Biochemist: What surface does this minibinder cover on its target, a phosphoribulokinase/uridine kinase domain-containing protein from Bacilli?

The target sequence is: MINGKSPLVIAIAAISGGGKTTITKQLAQSLDNSRTLFFDDYDFKGPDDIVDWIENGGNPNEWNLAPLLKDLNLLLAEPLDFIMLDFPFSYEHSLVTEFIDFSVFVDTPLDIAMARRILRDFREGSTEDILVDMEIYISRGRQAYLHMLQTIKPTADIVIDGTLPARDIIHVIMNHLELKKGLDN

The starting binder, 65 residues long, is: MSLSERFRGMLSRYLERLAARGEFSASEAAAIERAIERVEVDNSEDFFFGLPLEEQLRRLLRRAR

Structure prediction before any mutation:
């Protein structure tokens, strides 16, 4: 039997521009004795073409997440209370799912997330920069986000309105974590 | 111009603005520019859509090293 001090692993997903990184960082600041791993810090080997991947079912297992798994296993051996994963697949990657104790989906409407991305990246950009971004969104990005909403969001333990202030989103997550720790006692 | 050529142009213009602010050294900016020349919107390893543009450039720098 593993002692009852194993870290609680929380996966946080959202479409890009949805607040995933901000929420993950602020949650880590609000939880004592925690660490965070970010999916986007790695250069994973994956499918050759994202659109083809989506059209063929978008199976998360086509991504080789070994570098993330290595870091996660190192953190699991540390005396931590929490590990947050900024992680797009919730429970749907067969090699990662066994480590995830709780999955959150931050549900930001596509139009709000798009506006946030544009305001973040293009305040000083040219009109051409914004047009390029929008064409990539329409031709490639949007369908990846729709796939995520169809296949990942339904798997999460909680779904939280991503238009809420970050403080309120974090409060909801922390309340569920406290209840989950109580059940595991 | 293809969408990939336009995307490379967008990345290059963004890099120029950050380099002017000192976010990248001259050697870092040169390495990123060389990496940008190979970017394709259809390539999954180059498909960073949604990441902040600065983070996309830093990812390209890591690959160039």
């Amino acid at each position: 039997m593993i002692n009852g001090k194993s870290p609680l692993v929380i996966a946080i997903a959202a479409i890009s521009g949805g607040g995933k990184t901000t929420i993950t960082k602020q949650l880590a600041q609000s939880l004592d004795n925690s660490r965070t791993l970010f999916f986007d810090d790695y250069d994973f080997k994956g499918p050759d073409d994202i659109v083809d991947w989506i059209e063929n079912g978008g199976n998360p297992n086509e991504w080789n997440l070994a570098p993330l798994l290595k870091d996660l296993n190192l953190l699991l051996a540390e005396p931590l209370d929490f590990i947050m994963l900024d992680f797009p697949f919730s429970y749907e990657h067969s090699l990662v799912t066994e480590f995830i104790d709780f999955s959150v989906f931050v549900d930001t409407p596509l139009d709000i997330a798009m506006a946030r991305r544009i305001l973040r990246d293009f305040r000083e950009g040219s009109t051409e920069d914004i047009l390029v971004d929008m064409e990539i969104y329409i031709s490639r990005g949007r369908q990846a986000y729709l796939h995520m909403l169809q296949t990942i969001k339904p798997t999460a333990d909680i779904v939280i309105d991503g238009t809420l202030p970050a403080r309120d989103i974090i409060h909801v997550i922390m309340n569920h974590l406290e209840l989950k720790k109580g059940l595991d006692n | 111009m293809s969408l990939s050529e336009r995307f490379r142009g967008m990345l290059s213009r963004y890099l120029e603005r950050l380099a002017a602010r000192g976010e990248f050294s001259a050697s870092e900016a040169a390495a990123i520019e060389r990496a940008i020349e190979r970017v394709e919107v259809d390539n999954s390893e180059d498909f960073f859509f949604g990441l902040p543009l600065e983070e996309q450039l830093r990812r390209l720098l890591r690959r160039a090293r």

Structural biologist: It covers a hydrophobic patch including target Phe122, Val132 and Ile136, the neighbouring Arg120 and Arg140, and acidic borders around Asp43 and Asp129. All structures and shifts in binding here come from computation, not experiment. Each mutant is compared with the template, the best design so far.

Biochemist: What does p.Arg21Gln/p.Pro52Ala/p.Arg63Gln do?

Structural biologist: It is predicted to be very damaging. The binder gives up salt bridges from Arg21 to target Glu124 and from Arg63 to target Asp43, plus the loop proline resting on target Arg120. The mutant cannot be placed reliably, so its new contacts are unknown.

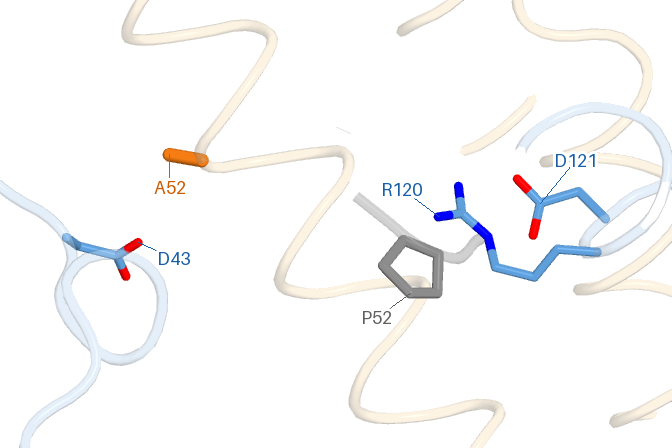
Overlay of p.Pro52Ala on the template pose, with the old side chain gray, the new one orange, and target Asp43, Arg120 and Asp121 blue. Each close-up shows one of several predicted models, with close polar atoms joined by dashes; the text follows the consensus of the predictions, so the two can differ.

Biochemist: And p.Arg6Phe/p.Leu51Phe/p.Glu55Arg?

Structural biologist: It scores far below the template. In binder helix 1, Phe6 still meets target Val132 but cannot keep the salt bridges to Glu128 and Glu135. Binder Phe51 adds contact with target Phe39, while Arg55 pairs with target Asp41 but approaches the positive Lys25. The lost bridges may outweigh these gains.

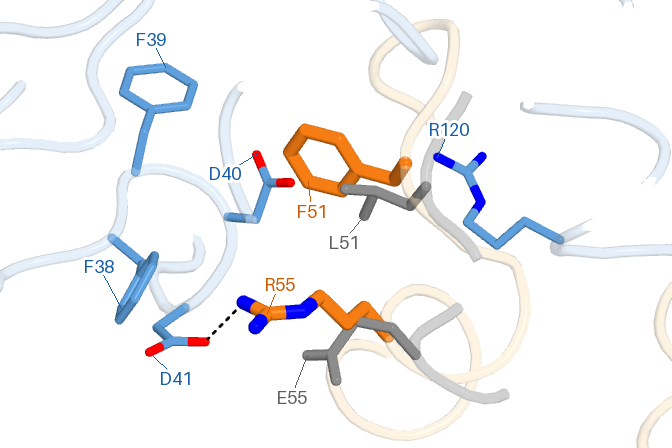
The mutations p.Leu51Phe/p.Glu55Arg beside target Phe39, Asp40 and Asp41.

Biochemist: How does p.Phe47Tyr/p.Arg62Asp/p.Arg63Trp fare?

Structural biologist: The modelled interface deteriorates sharply, leaving no dependable pose. Binder Phe47, which lies against target Ile50 and Arg140, acquires a hydroxyl. In helix 4, the bridge to target Asp43 is removed and an acid appears near target Asp40 and Asp41, plausibly repelling them.

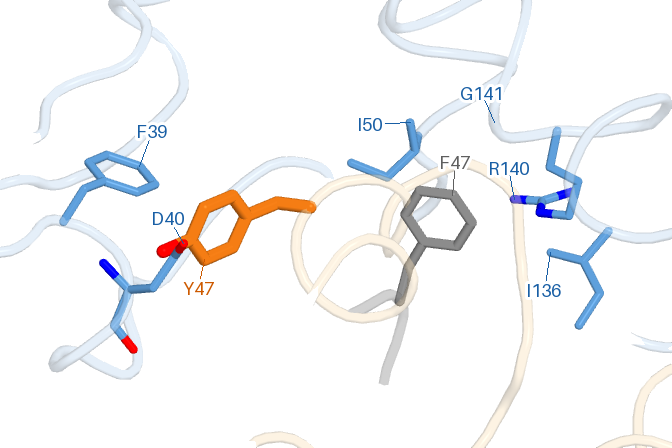
Overlay of p.Phe47Tyr near target Ile50, Ile136 and Arg140.

Biochemist: What about p.Leu3Ile/p.Arg13Thr/p.Pro52Met?

Structural biologist: That is predicted to be very harmful, and its placement is uncertain. In the template, Leu3 touches target Glu135 and Ile136, Arg13 pairs with target Asp129, and Pro52 meets target Arg120. Threonine lacks the charge and methionine the rigid ring, so either could contribute.

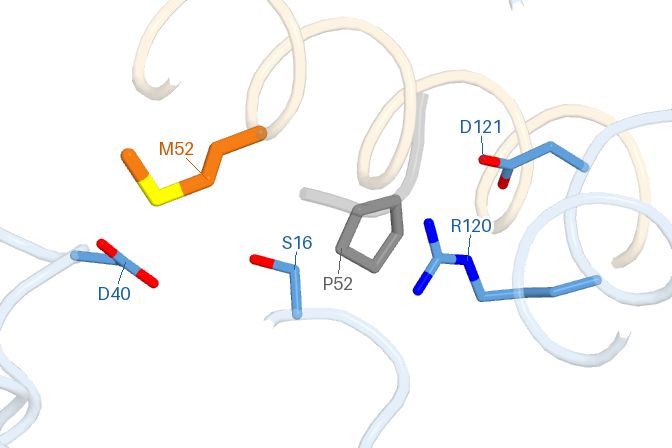
Overlay of p.Pro52Met near target Arg120 and Asp121.

Biochemist: What happens with p.Asn43Gln/p.Glu45Pro?

Structural biologist: The modelled interface improves, and this becomes the template. Binder Glu45 only grazes target Lys45, whereas Pro45, at the start of helix 3, sits against target Ile50 and Trp63. Binder position 43 stays peripheral. In the new pose, binder Phe48 meets target Ile50, Arg140 and Gly141 and takes over the backbone hydrogen bond to Tyr145 from binder Phe49, which now faces target Phe39, Trp63 and Phe89. Proline's nonpolar ring may favor this arrangement, though neither mutation is isolated.

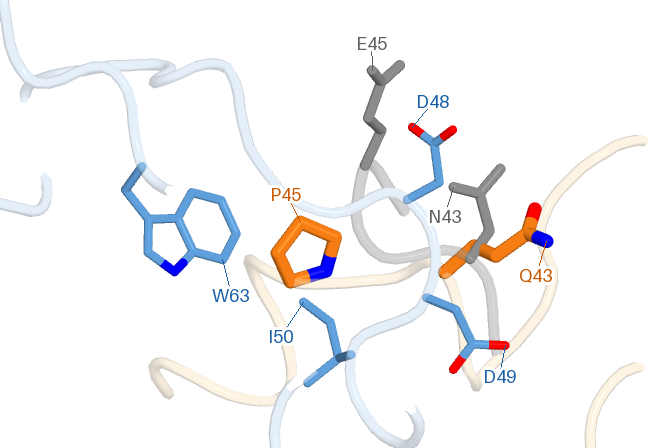
The mutations p.Asn43Gln/p.Glu45Pro beside target Asp48, Asp49, Ile50 and Trp63.

Biochemist: On that template, what does p.Phe48Val/p.Phe49Leu/p.Pro52Ala give?

Structural biologist: It scores far below, with no trustworthy pose. Both aromatic rings just described give way to smaller side chains, and the proline against target Arg120 goes too. Reduced packing and a looser loop are both possible causes.

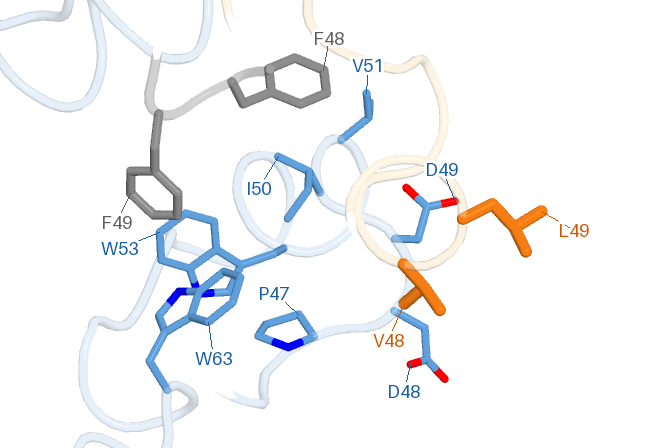
Overlay of p.Phe48Val/p.Phe49Leu near target Ile50, Trp53 and Trp63.

Biochemist: And p.Arg17Asp/p.Leu51Asn?

Structural biologist: This pair is predicted to be harmful. Binder Arg17 touches target Glu124 and bridges to Asp129, while Asp17 makes no lasting contact, as one might expect of an acid facing acids. Binder Asn51 still meets target Asp40, so the charge reversal seems the likelier cause.

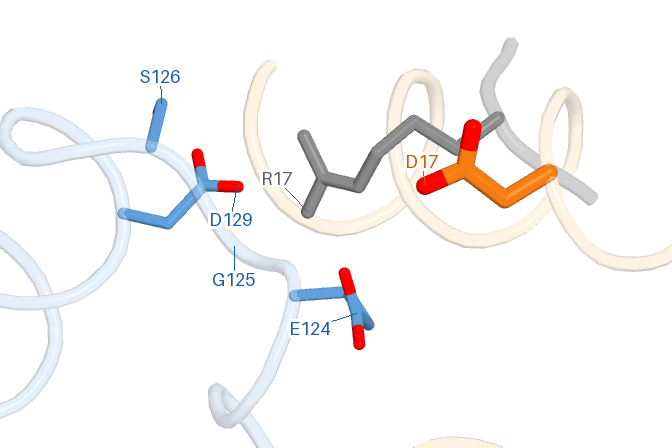
The mutation p.Arg17Asp beside target Glu124 and Asp129.

Biochemist: How about p.Val41Ala/p.Arg63Leu?

Structural biologist: It is predicted to be severely damaging. Alanine shortens a binder loop residue that leans on target Ile136, and leucine cannot replace the salt bridge to target Asp43. Either loss may matter, but there is no reliable pose to inspect.

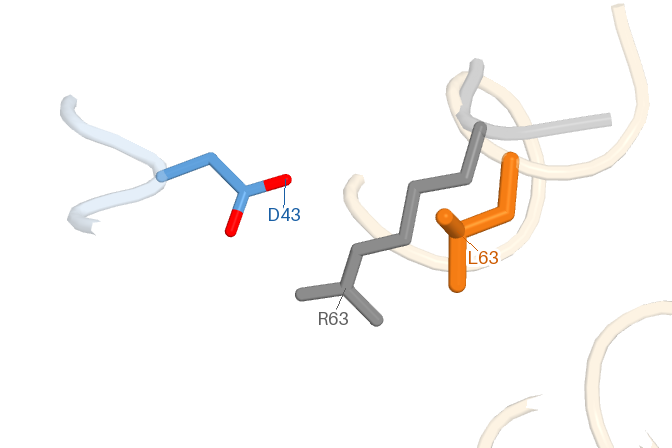
Overlay of p.Arg63Leu near target Asp43.

Biochemist: What follows from p.Gln43Leu/p.Phe48Lys?

Structural biologist: The modelled interface deteriorates greatly. Binder Lys48 leaves the ring's site by target Ile50 and Arg140 and only brushes Phe39, Asp40 and Tyr42. Binder Leu43 adds little. The pose shifts, and binder Asp42 loses its backbone hydrogen bond with target Ile50. A positive charge probably suits the partly hydrophobic, arginine-lined site poorly.

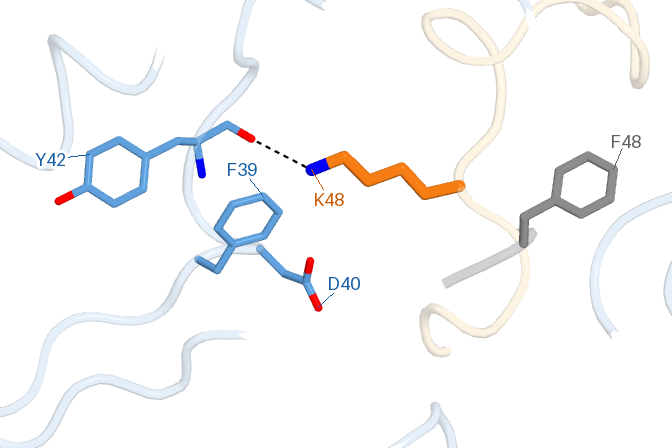
The mutation p.Phe48Lys beside target Phe39, Asp40 and Tyr42.

Biochemist: And p.Arg21Met/p.Phe48Ile/p.Arg59Tyr?

Structural biologist: It scores far below the template, and the pose moves. Binder Met21 loses the bridge to target Glu124, and Ile48 finds no stable partner. In helix 4, binder Tyr59 hydrogen-bonds to target Asp43, apparently a poor substitute for an arginine that both bridges to that acid and bonds to the backbone of target Asp40 and Tyr42.

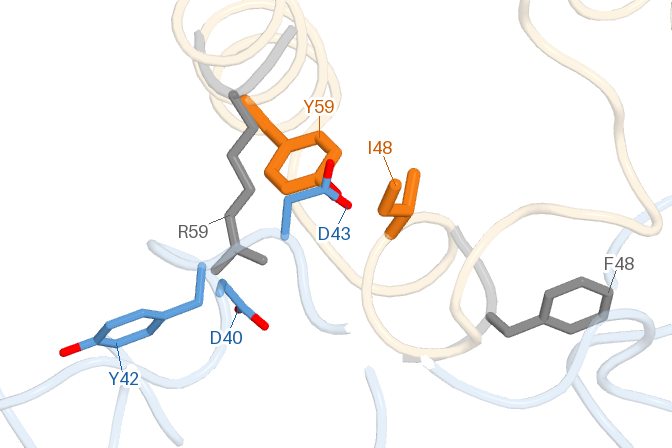
The mutations p.Phe48Ile/p.Arg59Tyr with target Asp40, Tyr42 and Asp43.

Biochemist: Where does p.Arg13Ser/p.Arg21Asn/p.Phe48Trp land?

Structural biologist: It scores below the template. Binder Ser13 keeps a hydrogen bond to target Asp129, but the salt bridges from binder positions 13 and 21 disappear, as does that of the unchanged Arg17. Binder Trp48 retains the phenylalanine's packing partners without its backbone bond to target Tyr145. The cost therefore seems to lie in polar contacts.

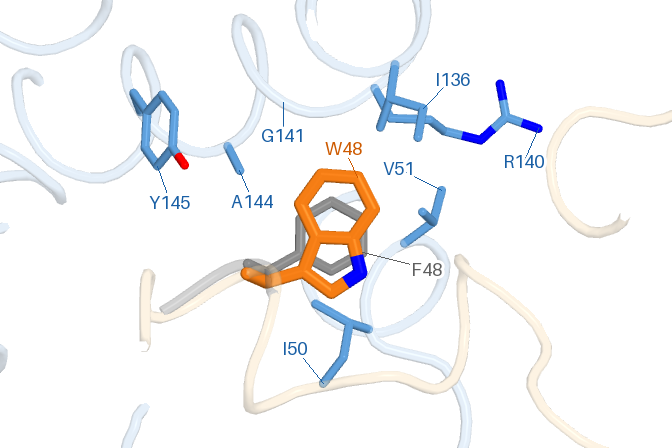
The mutation p.Phe48Trp among target Ile50, Arg140, Gly141 and Tyr145.

Biochemist: What is predicted for p.Asp42Gly/p.Phe49Leu/p.Leu51Phe?

Structural biologist: A very damaging effect, with the placement unresolved. Glycine removes the binder's salt bridge to target Arg140 and may loosen the loop. Leucine replaces the ring among target Phe39, Trp63 and Phe89, and phenylalanine adds bulk by target Asp40. Their effects cannot be separated.

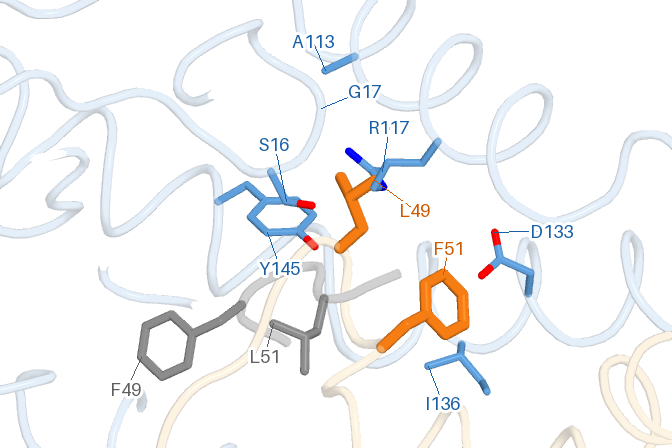
Overlay of p.Phe49Leu/p.Leu51Phe with target Ser16, Arg117, Ile136 and Tyr145.

Biochemist: And for p.Arg13Leu/p.Arg17Tyr/p.Gly50Pro?

Structural biologist: The modelled interface deteriorates severely, and no clear pose emerges. Both binder arginines that pair with target Asp129 are gone. Binder Gly50 hydrogen-bonds through its backbone to target Arg120, and proline may forbid the loop shape this requires.

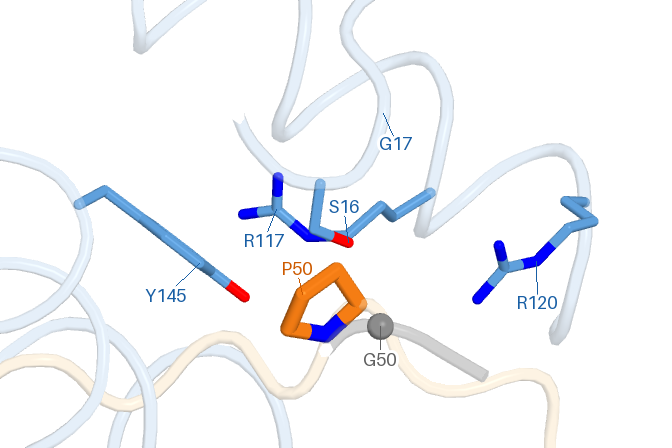
Overlay of p.Gly50Pro near target Ser16, Arg117 and Arg120.

Biochemist: How does p.Val41Leu/p.Phe48Trp/p.Leu53Glu compare?

Structural biologist: It scores far below the template and has no credible pose. The first two mutations enlarge side chains facing target Ile136 and Ile50, respectively. Binder Leu53, in helix 4, rests on target Asp121 and Phe122, so glutamate there would plausibly sacrifice hydrophobic contact while setting two acids together.

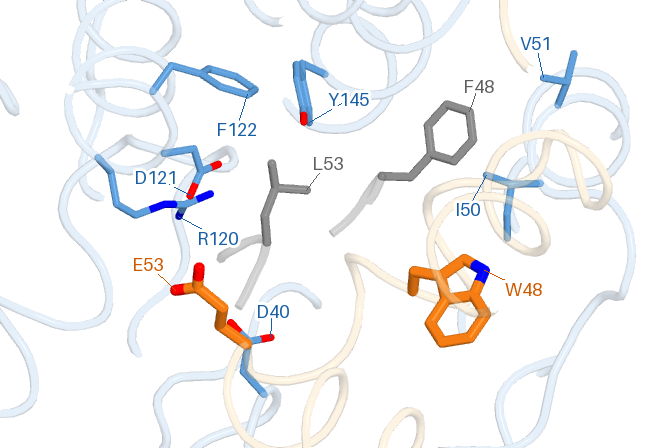
Overlay of p.Phe48Trp/p.Leu53Glu near target Ile50, Asp121 and Phe122.

Biochemist: What about p.Phe49Met/p.Pro52Ala?

Structural biologist: It is predicted to be highly harmful, and its contacts cannot be assigned. A flexible chain replaces the binder's ring in the target's aromatic cluster, and the proline on target Arg120 is lost again. Every mutant so far lacking binder Pro52 fares very poorly, although each carries other mutations.

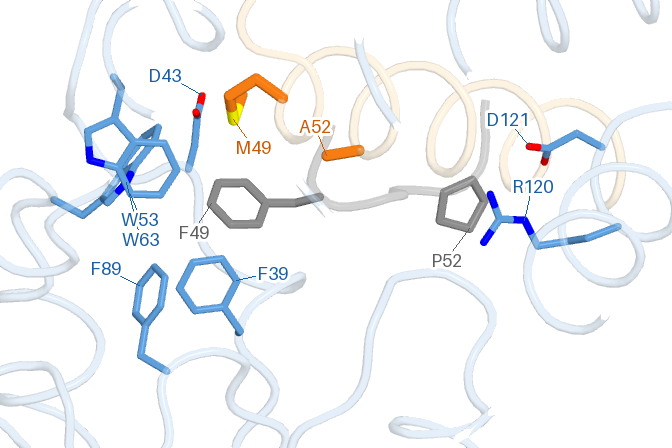
Overlay of p.Phe49Met/p.Pro52Ala near target Phe39, Trp63, Phe89 and Arg120.

Biochemist: And p.Gln43Lys/p.Ser44Ala/p.Phe48Tyr?

Structural biologist: This is predicted to be advantageous, and all three mutations enter the template. Binder Lys43 lies against target Asp48 and Asp49, which glutamine only skims, and its charge should suit them. Binder Tyr48 keeps the phenylalanine's contacts and also reaches target Ile136. Binder Ala44, like the serine, hardly engages the target. Either gain could explain the result.

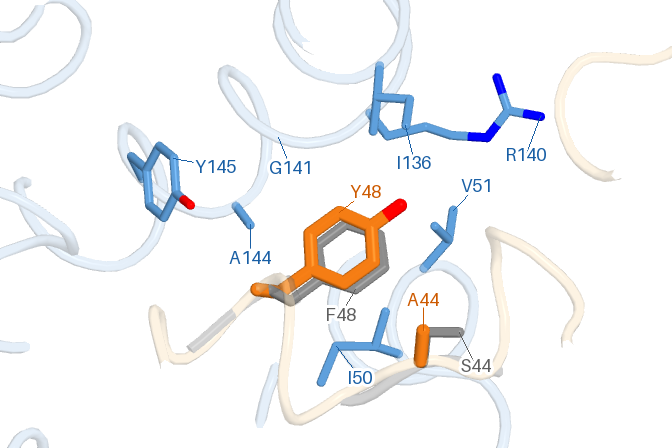
The mutations p.Ser44Ala/p.Phe48Tyr with target Ile50, Ile136, Arg140 and Tyr145.

Biochemist: What does p.Leu3Phe/p.Glu55Gln do from there?

Structural biologist: It is predicted to be strongly damaging. Binder Phe3 extends beyond target Ile136 to Glu135, Ser139 and Arg140, while binder Gln55 makes only marginal contact. Binder Tyr48 loses target Ile136, and binder Lys43 loses target Asp49. The new ring may compete for space, but the contacts do not explain so large a drop.

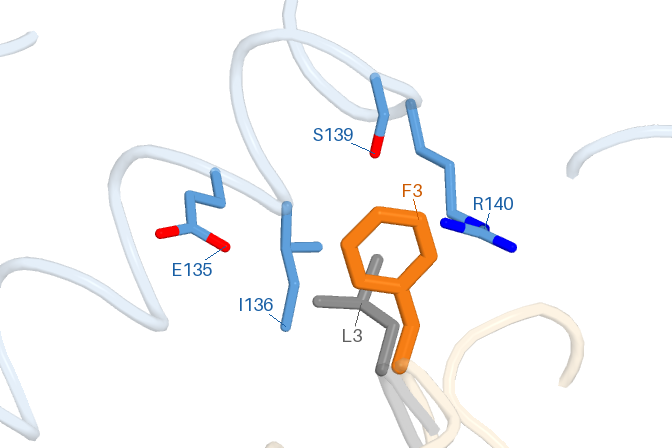
The mutation p.Leu3Phe beside target Glu135, Ile136, Ser139 and Arg140.

Biochemist: And p.Lys43Gln/p.Tyr48Val/p.Phe49Met?

Structural biologist: The combination is predicted to be helpful and is kept. Binder Val48 holds on to target Ile50 and Arg140. Binder Met49 leaves the aromatic cluster for target Ile50 and Ala144, taking over the backbone bond to Tyr145. Binder Gln43 is peripheral again, and binder Val41 gains a backbone bond to target Arg140 as its neighbour Asp42 loses the salt bridge there. Val48 and Met49 each appear in an earlier, much poorer binder, both times with p.Pro52Ala. That suggests they need the proline, each other, or the newer template around them.

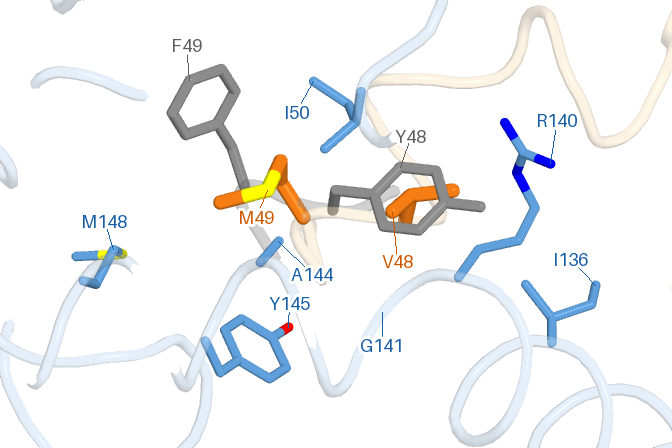
The mutations p.Tyr48Val/p.Phe49Met among target Ile50, Arg140, Ala144 and Tyr145.

Biochemist: Which design is best overall?

Structural biologist: That one, which scores far above the starting binder in the predictions. Its net change is p.Asn43Gln/p.Ser44Ala/p.Glu45Pro/p.Phe48Val/p.Phe49Met.

Its sequence is: MSLSERFRGMLSRYLERLAARGEFSASEAAAIERAIERVEVDQAPDFVMGLPLEEQLRRLLRRAR

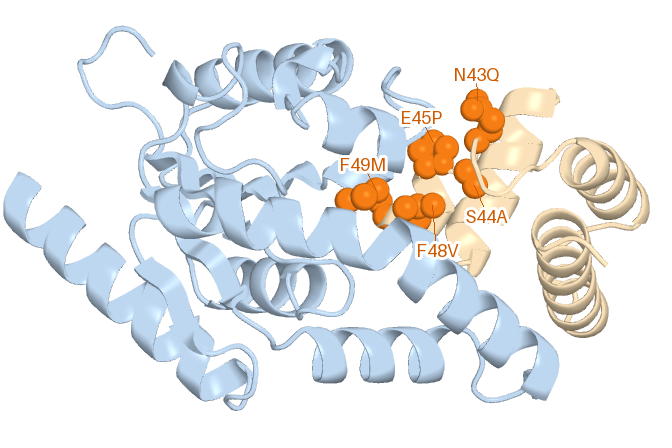
The final complex, with the target pale blue, the binder pale orange and side chains that differ from the start as orange spheres.

Biochemist: So what does this target want from a binder?

Structural biologist: The predictions favor arginines along its acidic borders: binder Arg6 for target Glu128 and Glu135, Arg13 and Arg17 for target Asp129, Arg21 for target Glu124, and Arg59 and Arg63 for target Asp43. Between them, the binder's nonpolar Leu3, Phe7, Met10, Val41, Phe47 and Leu53 cover the patch formed by target Phe122, Val132 and Ile136. They also favor keeping binder Gly50 and Pro52 in the loop against target Arg120.

The room for improvement lies in and just before binder helix 3, where Pro45, Val48 and Met49 gather around target Ile50. Positions 48 and 49 seem best chosen together, as uncharged, largely hydrophobic residues that preserve a backbone bond to target Tyr145.

The predictions argue against removing the interface arginines, adding acids opposite target acids, placing lysine at binder position 48, or enlarging binder Leu3. Because every mutant combines mutations, each of these single-position preferences remains an inference.